Editing a minibinder against a TetR family regulator

An arginine stood on one of the target's helices, a positive charge right beside a nonpolar patch of alanine, leucine and phenylalanine. The target was a TetR family transcriptional regulator from Actinomycetes, and its designed partner was an 84-residue minibinder. Every structure and binding outcome here was predicted by computation, and none was measured.

The target sequence was: MSAVGMAEIVEKAGCGKNAAYRLFPSKSSLVAAYLSEFGARREAQTASAIEGLRDDPAAALHAYVAEVVSQARQPRFVGCAIRNYLREARAKDDEPVRIARSWLTDSREALRALVAQLDVKDPDLLADQIWLVVEGVYAGGPADAALTLTHRLLDDAG

The starting binder was: SPSFEDQEADNILAFLLRRAIKILEEKEEKGEEEASEEIKEIIAELIAALRKLRGFDVREEELYEKLKKMTIDQIIELIREVIQ

A model of the two together, with the target as the first chain:
Amino acid sequence: MSAVGMAEIVEKAGCGKNAAYRLFPSKSSLVAAYLSEFGARREAQTASAIEGLRDDPAAALHAYVAEVVSQARQPRFVGCAIRNYLREARAKDDEPVRIARSWLTDSREALRALVAQLDVKDPDLLADQIWLVVEGVYAGGPADAALTLTHRLLDDAG
Amino acid sequence: SPSFEDQEADNILAFLLRRAIKILEEKEEKGEEEASEEIKEIIAELIAALRKLRGFDVREEELYEKLKKMTIDQIIELIREVIQ
Repeated sequence: MSAVGMAEIVEKAGCGKNAAYRLFPSKSSLVAAYLSEFGARREAQTASAIEGLRDDPAAALHAYVAEVVSQARQPRFVGCAIRNYLREARAKDDEPVRIARSWLTDSREALRALVAQLDVKDPDLLADQIWLVVEGVYAGGPADAALTLTHRLLDDAG
Repeated sequence: SPSFEDQEADNILAFLLRRAIKILEEKEEKGEEEASEEIKEIIAELIAALRKLRGFDVREEELYEKLKKMTIDQIIELIREVIQ
């Protein structure tokens, strides 16, 4: 998959008058800012979804997955801009790639930290399983199955 | 419903307009009462592009003339309505 996909979309969005380039010195800087803003909005949405549940990690994990599923049910859902960009990008030193990879690493570690609060036999495995469920939803998998599977994973682990 | 590319373009145009709001808010915090002509031209282009993408007939020049008569706060509220 080509990194050109995001670049083509940026050009389509700025067609006619190049307004995007008047706000940003380069396509790379525009993409980096877009991914950073997307990541910040996702972090705020996750924080809101688990607000008041931090002392109940199983409930927080349910709420986390439920929020992802609720986004996937929106008619305008097109996946995750960060995940979509990485699937298409080929440059290893590109600033947008570094931002996207760092955000995913931090997000995965936040999930692992939440799962680690559970008293379960294999918290690393459970965290990986829930992460895989979330990856499946963003890839276009059946959202209702993600909720059912998360429920079973948490029950089986407990 | 819109194509994947059309929805991503919509998301990017909304992002650019939110960036323009941030620029306007910074000017307002510094006590400036009017947006520059350059930022108004950019906003008119972005709003016109977003509305055209969503299937509306839009005249960018008329939109720009409207923006010239608006305060910073009025422009910000217009952008928020358009993004929605």

That arginine, target R22, formed salt bridges with E38 and E41 on the binder's second helix. The binder's first helix ran from the target's loop at R76 and V78, past I9 and Y34, to L23 and F24. Each mutant was built on and compared with the template, meaning the best design so far.

Mutant 1, Q7->M + D10->M + F15->Q, was strongly disfavored by the calculation. Binder F15 had rested against target F24, A33, Y34 and E37. Glutamine kept E37 and hydrogen-bonded to the backbone of A33 but left both aromatic rings, and neither methionine found a lasting partner. Lost aromatic packing was a plausible cause, though the edits were not separated.

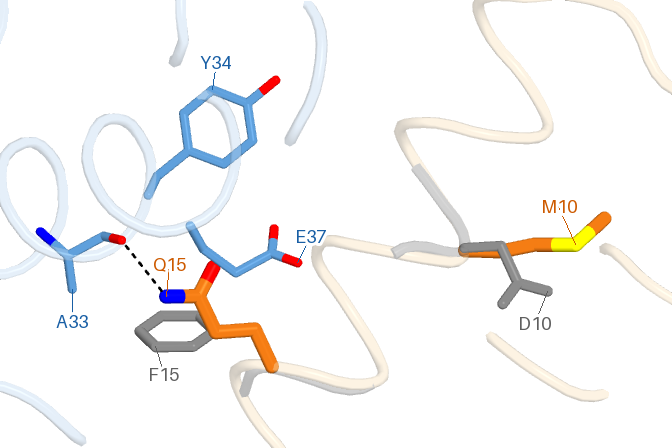
F15->Q and D10->M near target A33, Y34 and E37, with the old binder laid onto the new pose, old side chains gray, new ones orange and target residues blue. In every panel, a dashed line is a polar contact in that particular model; some don't hold up in repeat predictions, and the text doesn't count them.

Mutant 2, E38->K + I42->E, was expected to be a much weaker binder. The lysine put a positive charge beside target R22 where a salt bridge had been, and binder E41 lost its bridge too. Glutamate at 42 lay against target A19 and R22 but gave up isoleucine's contact with L23.

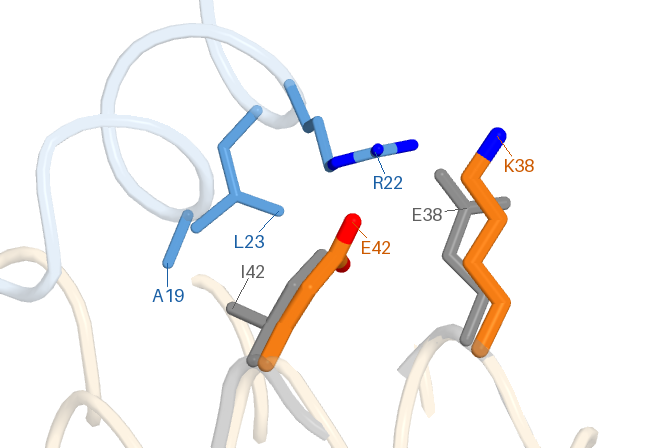
I42->E and E38->K beside target A19, R22 and L23.

Mutant 3, Q7->Y + A49->S, was predicted to stabilize the complex. Binder Q7 had touched target R76 and V78, whereas tyrosine laid its broad ring against P75 and R76. Binder A49 had only grazed target A13, while serine met C15 and hydrogen-bonded to its backbone. Either edit could have helped, and both entered the template.

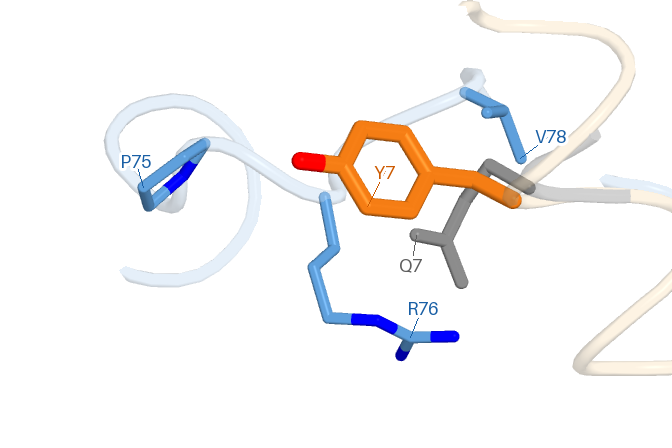
Q7->Y with target P75, R76 and V78.

Mutant 4 carried F4->L + E41->N + L46->N, and the calculation disfavored it. Leucine preserved the contact with target V78. However, the neutral asparagine at 41 lost the salt bridge to target R22, and the one at 46 left target A19 and only brushed N18. The second helix therefore seemed the likelier source of the cost.

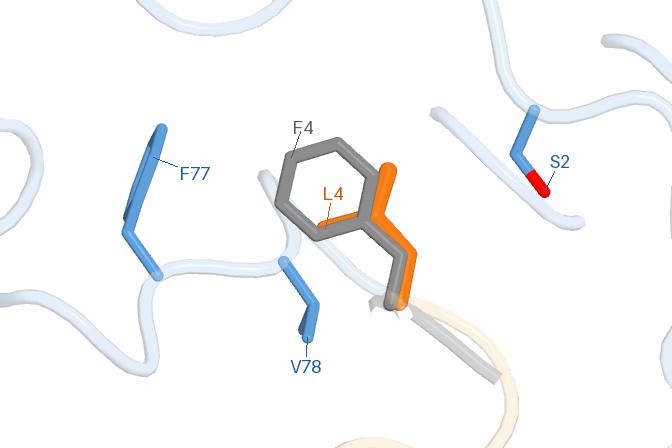
F4->L with target S2, F77 and V78.

In mutant 5, E8->I + I23->R was predicted to destabilize the complex greatly. Binder position 8 still touched target I9, and arginine reached the backbone of target R22 and L23, where I23 had made little contact. Elsewhere, binder Y7 lost target P75 and binder I12 lost target Y34. These mixed changes did not readily explain so large a drop.

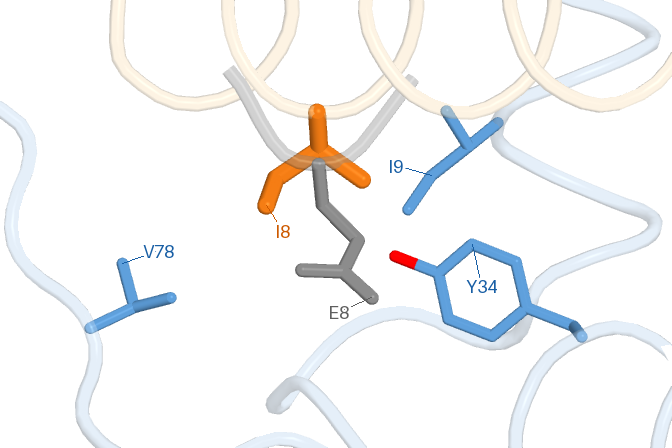
E8->I among target I9, Y34 and V78.

Mutant 6, E5->Q + A9->G + F15->L, was heavily disfavored by the calculation. Leucine retained target A33, Y34 and E37 but no longer reached F24. Glycine gave up alanine's packing against target I9, glutamine made no lasting contact, and the binder shifted on the target. A smaller side chain at 15 and a helix-loosening glycine may both have contributed.

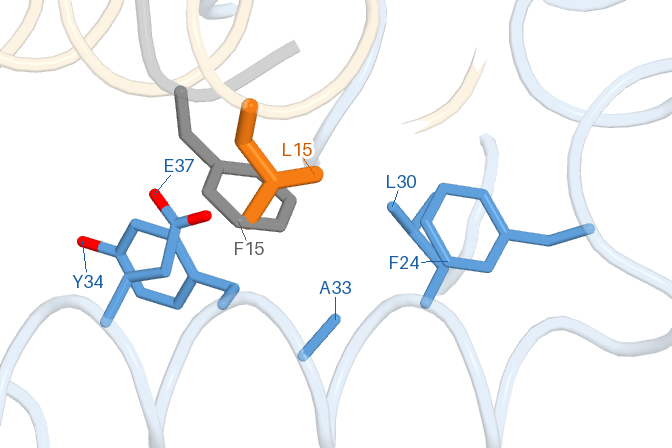
F15->L with target F24, L30, A33, Y34 and E37.

With E38->D + I42->E, mutant 7 was expected to bind far more weakly. Both new acids formed salt bridges with target R22, yet binder position 42 again lost target L23. Together with mutant 2, this suggested that an added charge pair could not replace nonpolar packing there.

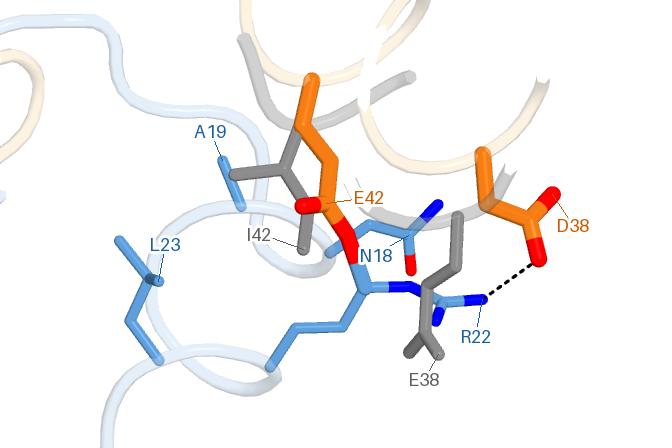
I42->E and E38->D near target N18, A19, R22 and L23.

Mutant 8, N11->D + E41->Q + E45->Y, was predicted to destabilize the complex severely. Aspartate gained a hydrogen bond to target Y34 and a salt bridge to target R41, but glutamine dropped the bridge to R22. Tyrosine exchanged glutamate's hydrogen bond to the target backbone at A19 for bonds at G14 and G16, and binder S49 lost its bond to target C15. The new polar contacts apparently did not repay the losses.

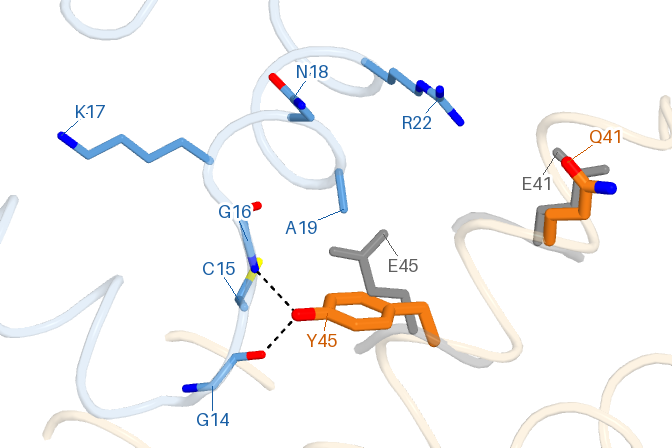
E45->Y and E41->Q beside target G14 through A19 and R22.

Mutant 9 combined R19->V + I43->A + L53->V and was favored by the calculation. Binder R19 had touched target F24, while valine met both L23 and F24, a natural match for that nonpolar patch. Binder position 43 stayed out of contact, and 53 went from packing against target A13 to skimming C15. Valine at 19 was the most suggestive change, though untested alone, and all three edits joined the template.

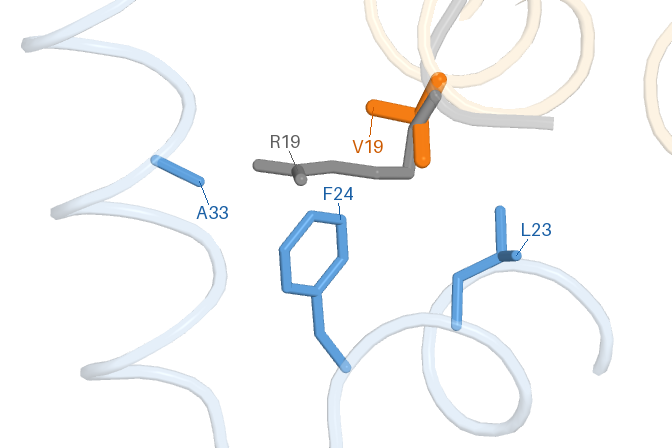
R19->V with target L23, F24 and A33.

Mutant 10, F4->P + Y7->F + E45->D, left predicted binding essentially unchanged. Proline nearly let go of target V78, while phenylalanine at 7 kept R76 and V78 and added P75. The shorter aspartate lost target G16 and N18 but preserved the hydrogen bond to the A19 backbone. Gains and losses may have balanced, and the template was retained.

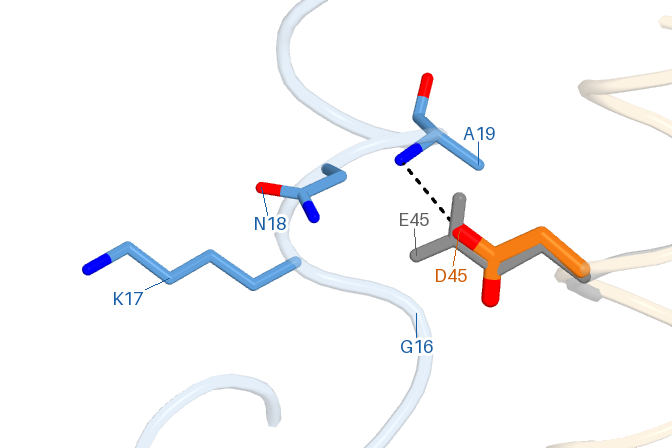
E45->D beside target G16, K17, N18 and A19.

Mutant 11, E8->I + E26->K, was expected to be a weaker binder. In this template, binder E8 lay against target M1, I9 and V78. Isoleucine lost V78, and the salt bridge from binder D10 to target R76 disappeared. Binder position 26 had no stable contact before or after, which pointed tentatively to position 8.

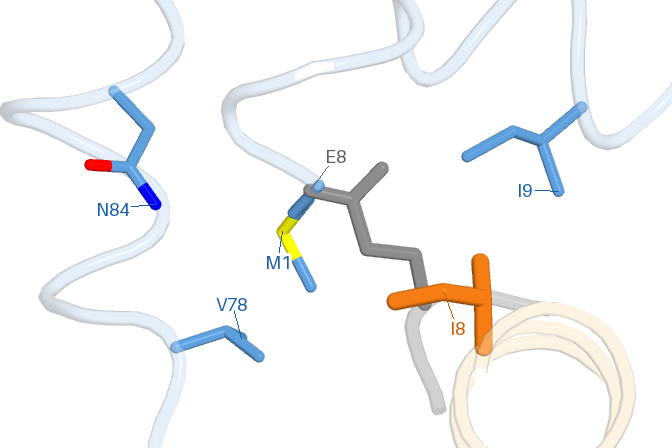
E8->I with target M1, I9, V78 and N84.

Mutant 12 introduced A20->T + R59->T, which the calculation strongly disfavored. Neither original residue had held the target, and threonine at 20 only grazed target L23. Still, the binder moved, its F4 leaving target V78 for Y34, A81 and Y85. An indirect effect on the binder's own fold was possible, but the local contacts offered no explanation.

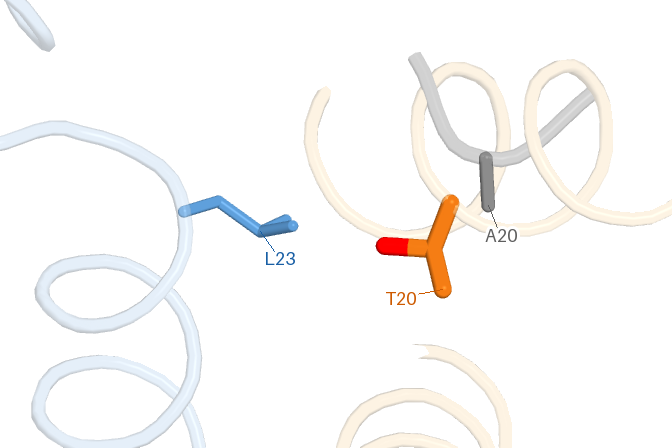
A20->T near target L23.

In mutant 13, I12->Q + I42->L + E45->D was predicted to destabilize the complex substantially. Polar glutamine kept target M6 but lost V10. Leucine preserved the partners of binder I42, although aspartate lost the hydrogen bonds to the target backbone and binder E41 lost its bridge to target R22. Since mutant 10 had tolerated E45->D, suspicion fell on position 12 or on the combination.

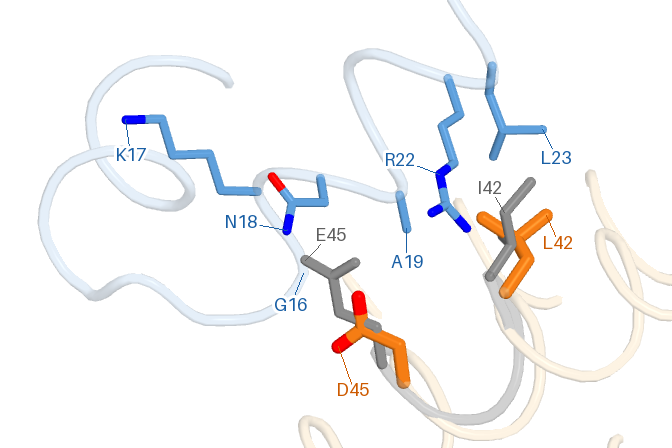
E45->D and I42->L beside target G16 through A19, R22 and L23.

Mutant 14, E8->I + K40->L, was disfavored by the calculation. Isoleucine lost target M1 and V78 and scarcely reached I9, while binder position 40 remained out of contact. Binder D10 again lost its bridge to target R76, strengthening the inference that glutamate suited position 8.

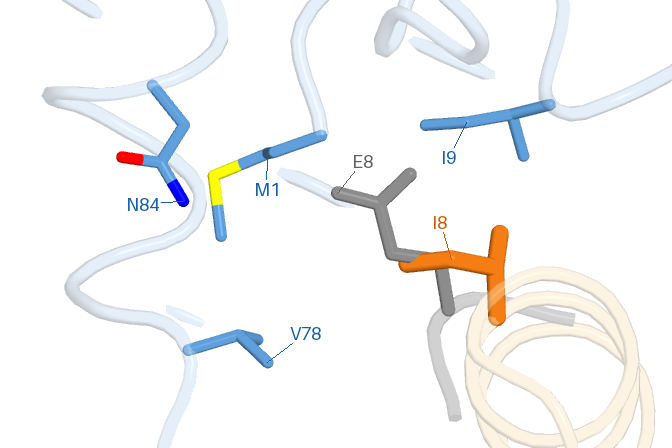
E8->I near target M1, I9, V78 and N84.

Mutant 15, E8->L + F15->L + L46->I, was expected to be a far weaker binder. The replaced residues had touched target I9, F24 and A19, respectively, among others. The mutant could not be placed reliably on the target, so there were no new contacts to interpret.

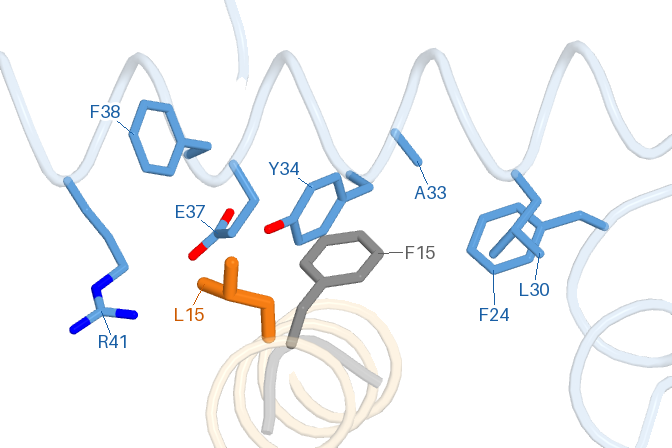
F15->L with target residues including F24, A33, Y34 and E37.

Mutant 16 repeated E8->I + I23->R on the newer template and was sharply disfavored by the calculation. Isoleucine traded target M1 and V78 for M6, arginine hydrogen-bonded to the backbone of target L23, and binder D10 lost its salt bridge. Both mutants with this pair fared worse than the others carrying E8->I, suggesting that arginine at 23 had a cost its contacts did not reveal.

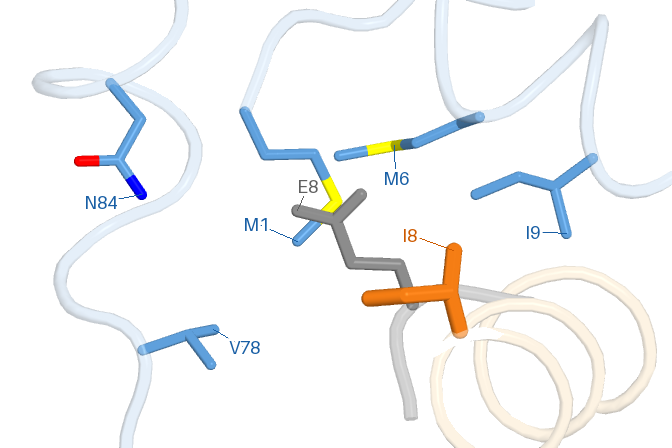
E8->I among target M1, M6, I9, V78 and N84.

The best design overall was mutant 9, which carried Q7->Y + R19->V + I43->A + A49->S + L53->V relative to the start. It was expected to be a stronger binder than the starting design, and its interface was predicted with confidence.

Its sequence was: SPSFEDYEADNILAFLLRVAIKILEEKEEKGEEEASEEIKEIAAELIASLRKVRGFDVREEELYEKLKKMTIDQIIELIREVIQ

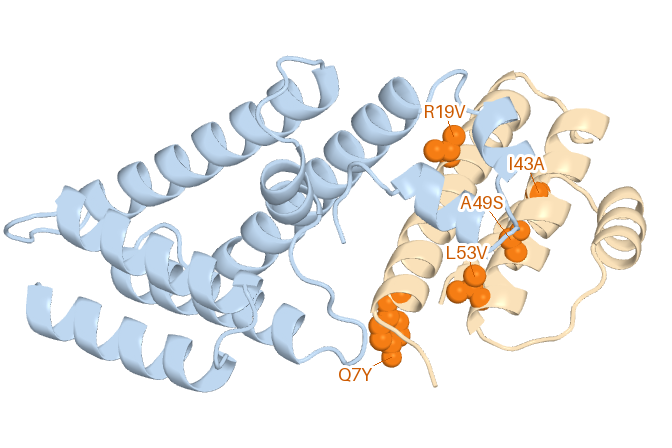
The whole final complex, with the target pale blue, the binder pale orange and side chains that differ from the start as orange spheres.

Taken together, the predictions favored a nonpolar center on the binder, although no edit was tested alone. That meant an aromatic F15 reaching target F24 and Y34, an aliphatic I12 against target M6 and V10, and aliphatic L16, V19, I42 and L46 over the patch formed by target A19, A20, L23 and F24. Around this center, they favored acids at binder 38 and 41 for target R22, an acid at 45 and a serine at 49 for the target backbone, an aromatic ring at 7 against the target's R76 loop, and glutamate at 8.

The predictions went against designs that shrank binder F15, put polar side chains at 12, 42 or 46, or removed the negative charges facing target R22, and against those carrying glycine at 9, threonine at 20 or arginine at 23. Extra hydrogen bonds and salt bridges did not rescue designs that gave up the central packing or the existing charge pairs.